# Mutating a minibinder against a cystatin domain-containing protein

The target is a cystatin domain-containing protein from Ancylostoma ceylanicum.

Target sequence: MRTLIAVLALCALTYTKNCPKMIKKITQRKIDNVNTVAFVTVTNATEKGKKKVYDLLYETYFDVNDKPAPRQWSVRRTITIECDRVKLRVGDDYFLGCKSENTDCKFVRPYGDLTTTENKLLKLQ

Starting binder sequence: SRKREAIARAEAIFDEYARDAREFLRAIVALLEDSGLPEEQLHRFSRPLIQLRRMLDAANRAGDERERERRRRAVRARLREVFEENYN

All structures and binding outcomes here are computed predictions, not laboratory measurements.

## Glu33Gln, Arg47Leu, Gln51Ile and Arg53Glu

This mutant's predicted affinity for the target falls sharply, and no reliable binding pose emerges. In the starting binder, Arg47 hydrogen-bonds to the backbone of target Asp63 and Leu122, while Glu33 and Gln51 bond to target Ser74 and Gln125, respectively. Leucine and isoleucine side chains cannot form such bonds. Arg53Glu also replaces a salt bridge to target Asp93 with likely repulsion. Any of these may contribute. The starting binder remains the working design.

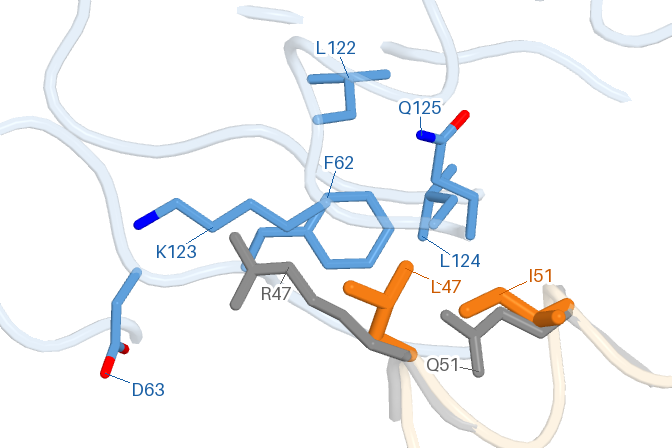
Arg47Leu and Gln51Ile overlaid on the earlier pose near target Phe62 and Leu124, with old side chains gray, new ones orange and target residues blue. Only one of the repeated predictions is pictured each time, with dashes for its possible hydrogen bonds; a bond that most other predictions lack is treated as absent in the text.

## Phe45Tyr, Ser46Phe, Arg47Lys and Ile50Val

In this mutant, predicted binding is greatly diminished, and the binder cannot be placed with confidence. Binder Ile50 normally nestles against target Phe39, Phe62, Phe95 and Leu124, a hydrophobic patch that valine may fill less well. Phenylalanine at 46 may crowd target Thr60, and lysine offers fewer hydrogen-bond donors than arginine.

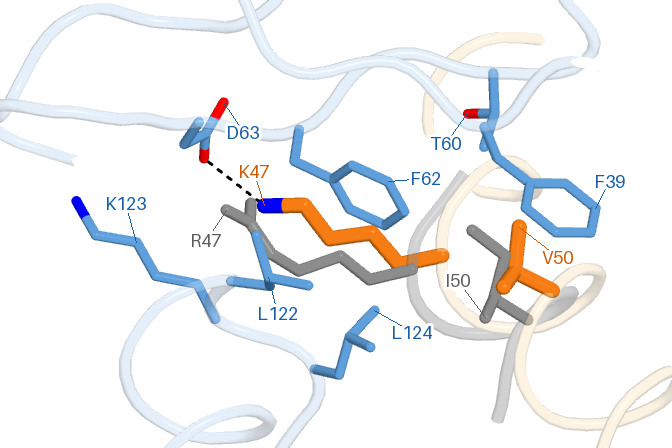
Arg47Lys and Ile50Val near target Phe39, Phe62 and Leu124.

## Asp34Asn and Arg53Lys

Judged against the working design, this pair improves predicted binding. Binder Lys53, in helix 3, keeps the salt bridge to target Asp93 and the packing against target Tyr111, and adds contact with target Phe39. Its flexible chain may suit these rings while preserving the charge. Binder residue 34 has no lasting target contact in either form, but its effect is not tested separately. Although binder His43 loses its hydrogen bond to target Asp63, both mutations enter the working design.

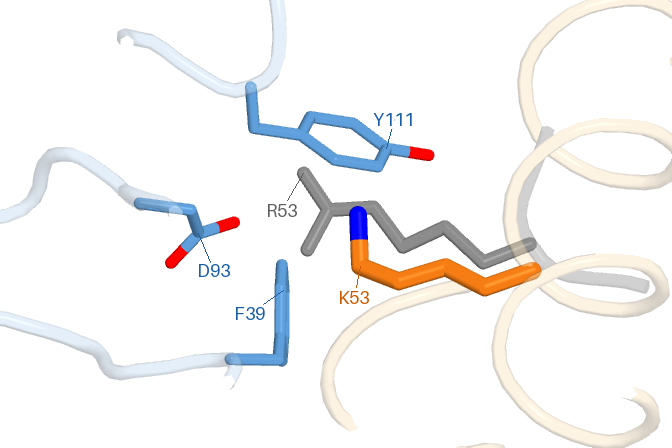
Arg53Lys beside target Phe39, Asp93 and Tyr111.

## Arg22His, Val29Tyr, Glu33Leu and Leu49Phe

Consider these mutations together: they badly hurt predicted binding. Binder His22 touches target Thr41 but gives up arginine's bonds to target Gly91 and Asp93. Binder Tyr29 and Leu33 lie against target Trp73, yet Phe49 loses that contact, and Leu33 misses target Ser74. Binder Leu25 and Ile50 also part from target Phe39 and Phe95, respectively, suggesting that the added rings disturb the fit. A new salt bridge from binder Glu40 to target Arg71 apparently cannot compensate.

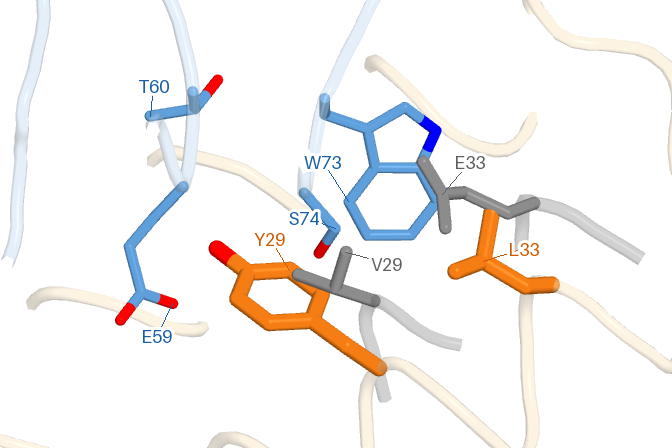
Val29Tyr and Glu33Leu near target Glu59, Trp73 and Ser74.

## Leu25Ile, Glu33Tyr, Glu39Ala and Arg54Glu

Under these mutations, predicted binding is far worse, with no dependable model of the complex. In the working design, Arg54 lies along target Tyr111, Leu114 and Asn119 and hydrogen-bonds there. The shorter, acidic glutamate may not reproduce this. However, the other mutations also alter residues that touch the target, so the cause is unresolved.

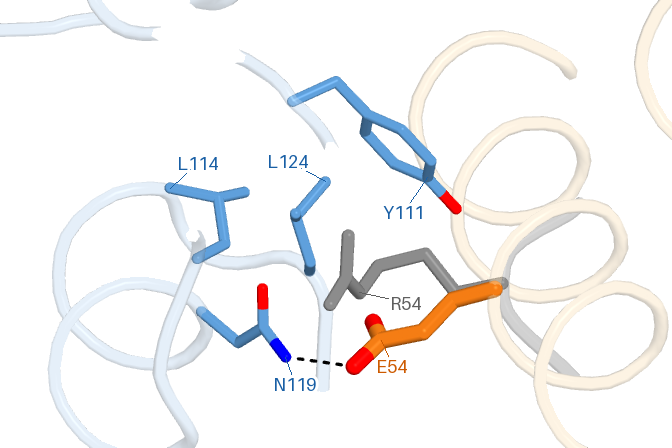
Arg54Glu near target Tyr111, Leu114 and Asn119.

## Tyr17Phe, Leu25Met, Lys53Arg and Glu69Arg

This mutant's computed affinity decreases. Binder Met25 keeps target Phe39 but loses target Glu59, while binder Arg53 keeps its salt bridge but loses target Phe39. The reduced packing may explain the decline, although indirect effects from binder positions 17 and 69, which make no steady target contact, remain possible.

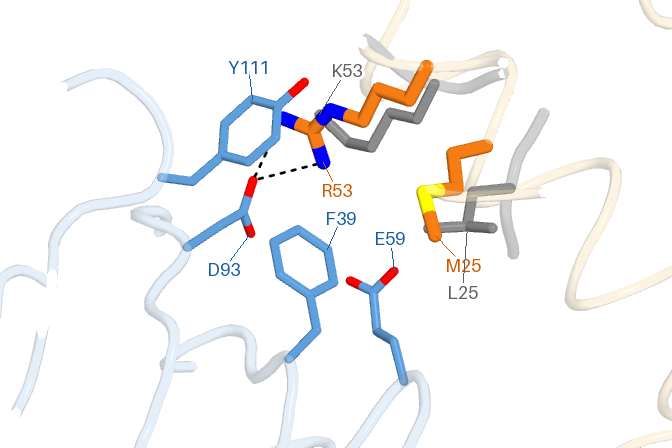
Lys53Arg and Leu25Met near target Phe39, Glu59 and Asp93.

## Leu32Met, Glu33Trp, Ile50Val and Lys53Ser

In this mutant, modelled binding is severely diminished and the pose is uncertain. Serine cannot replace the salt bridge from binder Lys53 to target Asp93, and both it and Val50 offer less surface to target Phe39. Meanwhile, Met32 and the bulky Trp33 reshape the face of binder helix 2 that meets target Trp73.

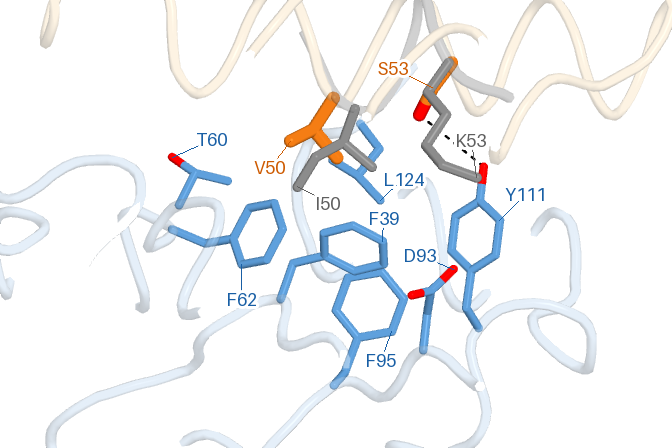
Ile50Val and Lys53Ser near target Phe39, Phe62, Asp93 and Phe95.

## Val29Arg, Glu33Ala, Ser46Gln and Arg54Gln

Compared with the working design, this set leaves predicted binding about the same. Binder Arg29 adds a hydrogen bond to the backbone of target Glu59, and binder Gln54 still bonds to target Tyr111 and Asn119. Binder Gln46 trades hydrogen bonds for packing against target Thr60 and Trp73, while Ala33 loses touch with the target. Gains may offset losses here. The mutations are not kept.

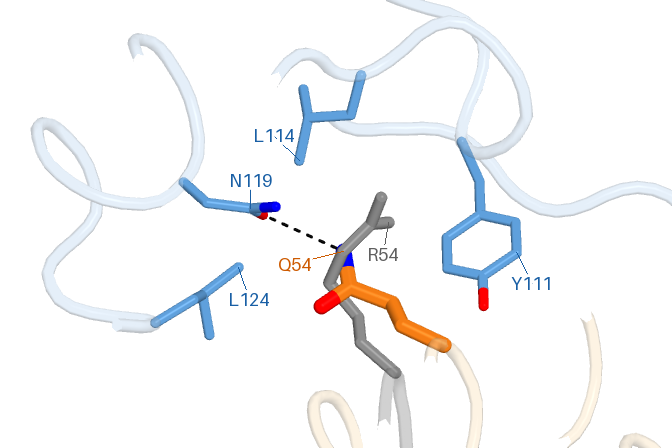
Arg54Gln near target Tyr111, Leu114 and Asn119.

## Ser46Arg and Arg47Ser

Take this exchange of neighbours: it greatly harms predicted binding and yields no trustworthy pose. Binder Ser46 normally hydrogen-bonds to target Tyr61 and Trp73, while binder Arg47 stretches across target Phe62, Lys123 and Leu124. The swap preserves net charge, so placement seems to be what matters. Serine probably falls short at 47, and arginine may crowd 46.

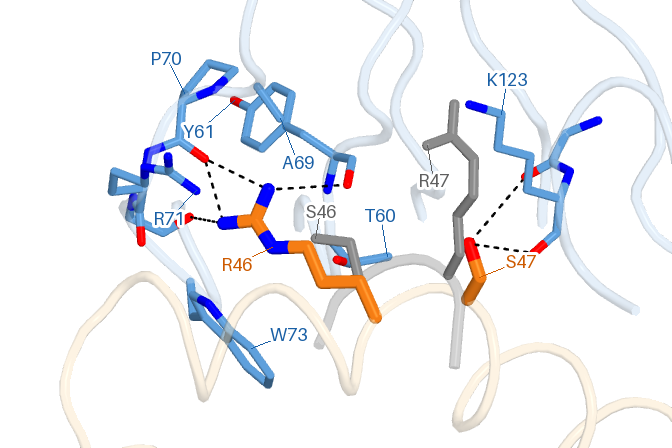
Ser46Arg and Arg47Ser near target Tyr61, Trp73 and Lys123.

## Arg22Gln and Glu33Asp

With this pair, predicted binding is much worse, and the complex is not modelled confidently. Neutral glutamine cannot maintain the salt bridge from binder Arg22 to target Asp93. Aspartate keeps the charge at 33 but has less reach toward target Ser74. Either change could loosen helix 2.

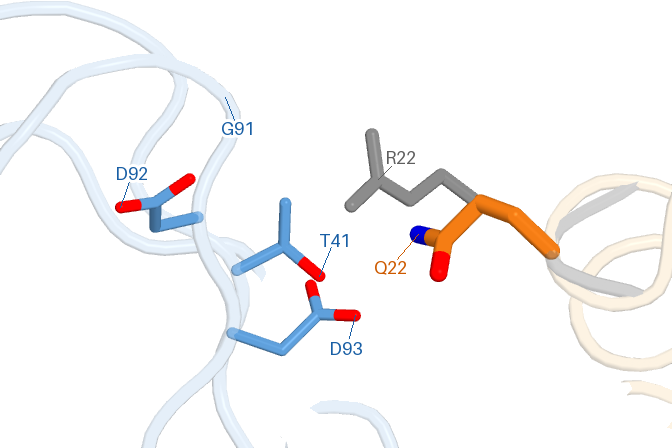
Arg22Gln overlaid on the earlier pose near target Gly91 and Asp93.

## Arg47Lys and Lys53Ile

The double mutant's predicted affinity drops steeply, leaving no reliable pose. Isoleucine removes the binder charge at 53 that pairs with target Asp93. Lysine keeps the charge at 47 but may poorly imitate arginine's hydrogen bonding to the backbone of target Leu122.

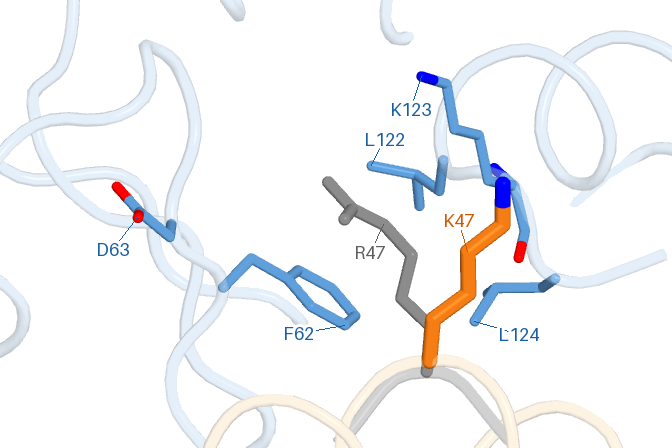
Arg47Lys overlaid on the earlier pose near target Phe62 and Leu122.

## Leu32Asn and Glu33Asp

In this mutant, computed binding is diminished. Binder Leu32 rests against target Trp73, whereas polar Asn32 only grazes it. Binder Asp33 still meets that ring but no longer reaches target Ser74. The result suggests that the large indole ring benefits from hydrophobic cover, though the two mutations are not separated.

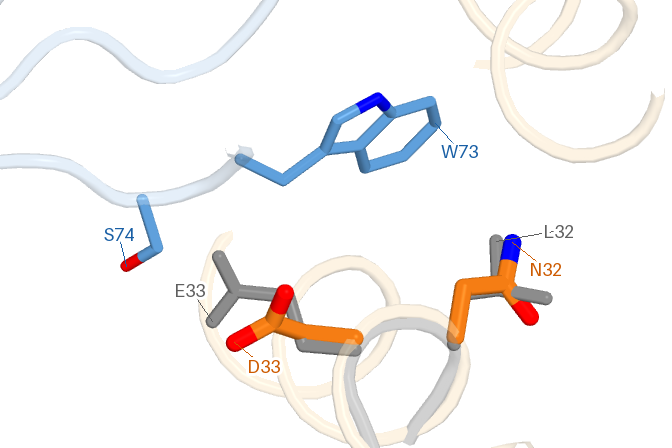
Glu33Asp and Leu32Asn beside target Trp73 and Ser74.

## His43Phe, Ser46Thr, Arg47Gln and Arg54Asp

Judged against the working design, these mutations greatly weaken predicted binding, and no credible pose results. Phenylalanine cannot make the side-chain hydrogen bonds available to binder His43, which bonds to the backbone of target Tyr61 and Pro70. Replacing both arginines also strips helix 3 of long hydrogen-bond donors facing the target's C-terminal region, a plausible further cost.

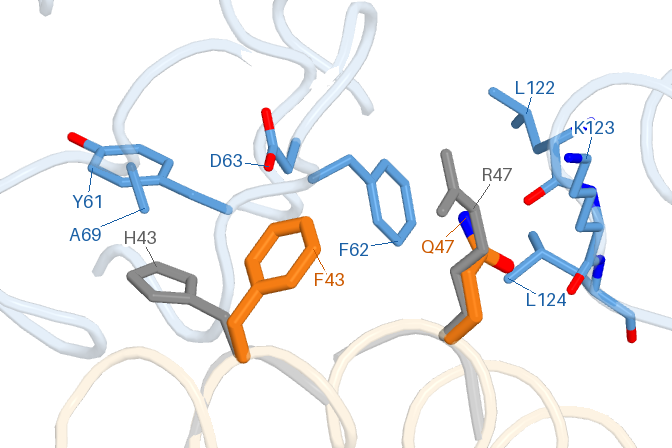
Arg47Gln and His43Phe overlaid on the earlier pose near target Tyr61, Phe62 and Leu122.

## Gln51Ser

Now take Gln51Ser alone: it greatly helps predicted binding. Binder Gln51 touches and hydrogen-bonds to target Leu124 and Gln125, whereas serine engages only Leu124. One helical turn away, binder Arg47 gains a hydrogen bond to the backbone of target Val64 and a salt bridge to target Asp66, although it also approaches the like charge of target Lys123. The smaller side chain may let Arg47 settle more favorably. This mutant becomes the working design.

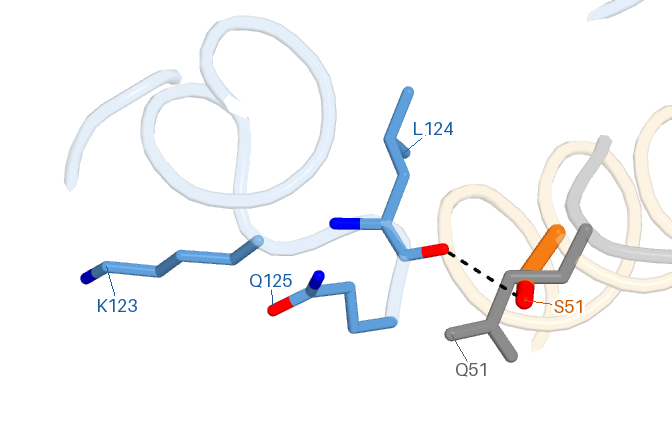
Gln51Ser beside target Lys123, Leu124 and Gln125.

## Glu39Thr, His43Arg, Phe45Val and Arg47Val

Under these mutations, modelled binding is far worse. Binder Val47 still touches target Phe62 and Leu124 but loses arginine's backbone hydrogen bonds and its salt bridge to target Asp66, suggesting that packing alone is insufficient. Other losses accompany this: binder Val45 leaves target Trp73, and binder Thr39 and Arg43 lack the earlier bonds to the backbone of target Arg71.

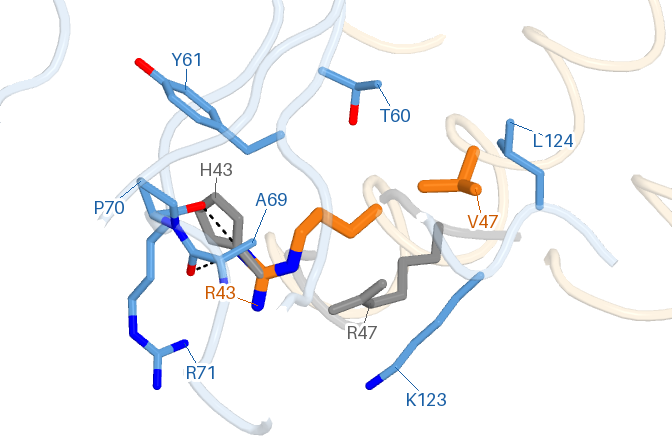
Arg47Val and His43Arg near target Ala69, Pro70 and Leu124.

## Ser46Ala

The Ser46Ala mutant's predicted affinity is essentially maintained. Alanine gives up serine's hydrogen bonds to target Thr60 and Tyr61 and instead leans against target Trp73. Those bonds may bring little net benefit, since a hydroxyl must shed water to form them, or the new packing may compensate. The working design keeps serine.

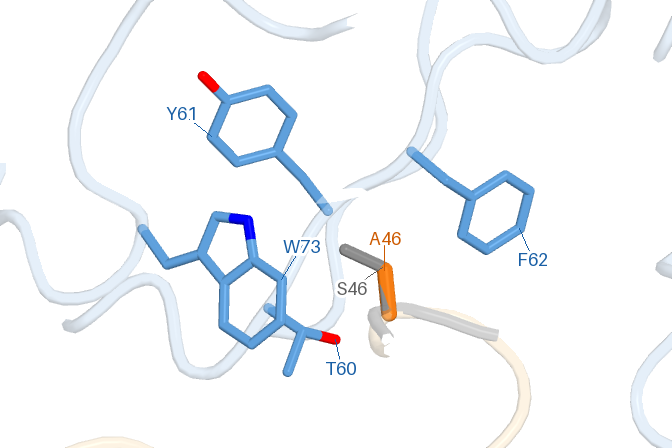
Ser46Ala near target Thr60, Tyr61 and Trp73.

## Glu39Ala, Ser51Gly, Lys53Arg and Glu84Leu

In this mutant, predicted binding is enhanced. By this stage, binder Lys53 touches target Phe39 and Tyr111 but no longer pairs with target Asp93. Arginine restores the salt bridge and keeps the packing. The same mutation appeared earlier in a mutant predicted to be weaker, so its value may depend on context.

Binder Ala39 and Gly51 only brush the target, and Leu84 makes no steady contact. Binder Glu33 gains contacts with target Trp73 and Ser74, and the charge of binder Arg47 no longer sits close to that of target Lys123. No single mutation can be credited, and all four are carried forward.

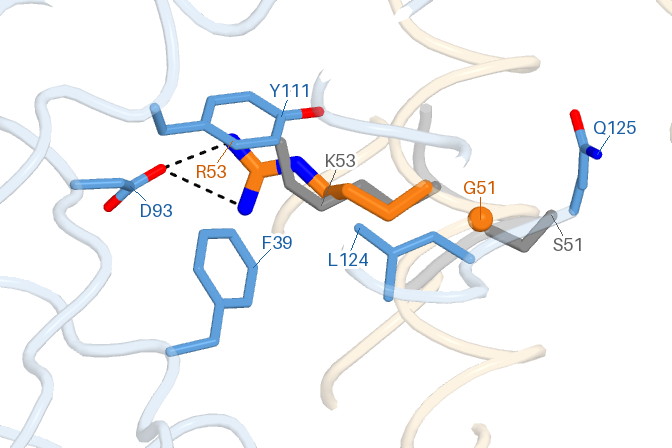
Lys53Arg and Ser51Gly near target Phe39, Asp93, Tyr111 and Leu124.

## Leu42Met

Relative to the working design, Leu42Met makes essentially no difference to predicted binding. Methionine preserves leucine's packing against target Trp73 and also reaches target Arg71, with no evident benefit. Either hydrophobic side chain seems adequate, and leucine stays.

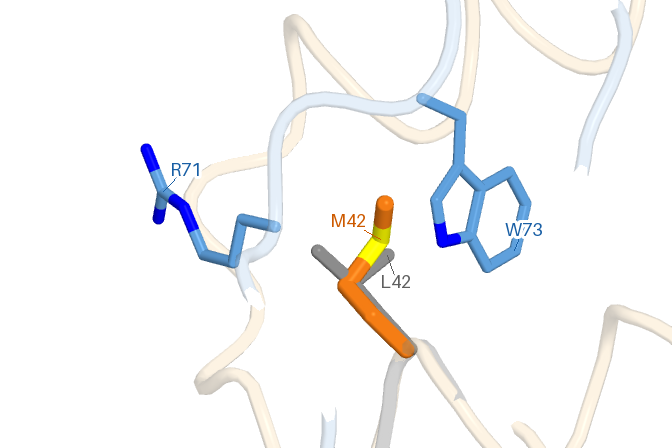
Leu42Met beside target Arg71 and Trp73.

## Asp34Asn, Glu39Ala, Gln51Gly and Glu84Leu combined

The best design overall carries these four mutations, with position 53 returned to arginine. It is predicted to bind far better than the starting binder, and its interface is modelled with confidence.

Final binder sequence: SRKREAIARAEAIFDEYARDAREFLRAIVALLENSGLPAEQLHRFSRPLIGLRRMLDAANRAGDERERERRRRAVRARLREVFLENYN

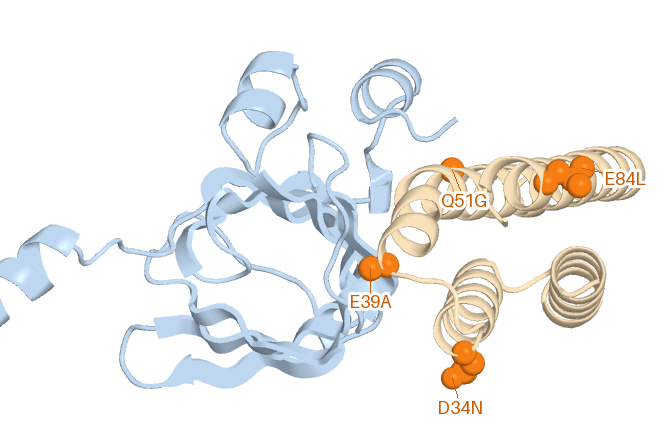
The final complex, with the target pale blue, the binder pale orange and side chains that differ from the start as orange spheres.

## What the target wants from a binder

The predictions favor hydrophobic packing from binder helices 2 and 3. Binder Ile50 fits against target Phe39, Phe62, Phe95 and Leu124, while binder Val29, Leu32, Leu42, Phe45 and Leu49 surround target Trp73.

Around this core, they favor long, positively charged side chains. Binder Arg47 bonds to the target backbone and target Asp66, and binder Arg22 and Arg53 pair with target Asp93. Lysine can also serve at 53. Binder Arg54 engages target Tyr111 and Asn119, though glutamine is tolerated in one combination.

A small residue is favored at binder position 51, where serine gives the only predicted gain traceable to a single mutation. Position 46 accepts serine or alanine, and 42 accepts leucine or methionine.

The predictions argue against replacing binder Arg22 or Arg47, removing the positive charge at 53, placing an acid at 54, shrinking Ile50, or thinning the hydrophobic cover of target Trp73. Each warning rests on mutants with several mutations, so the individual costs remain inferences.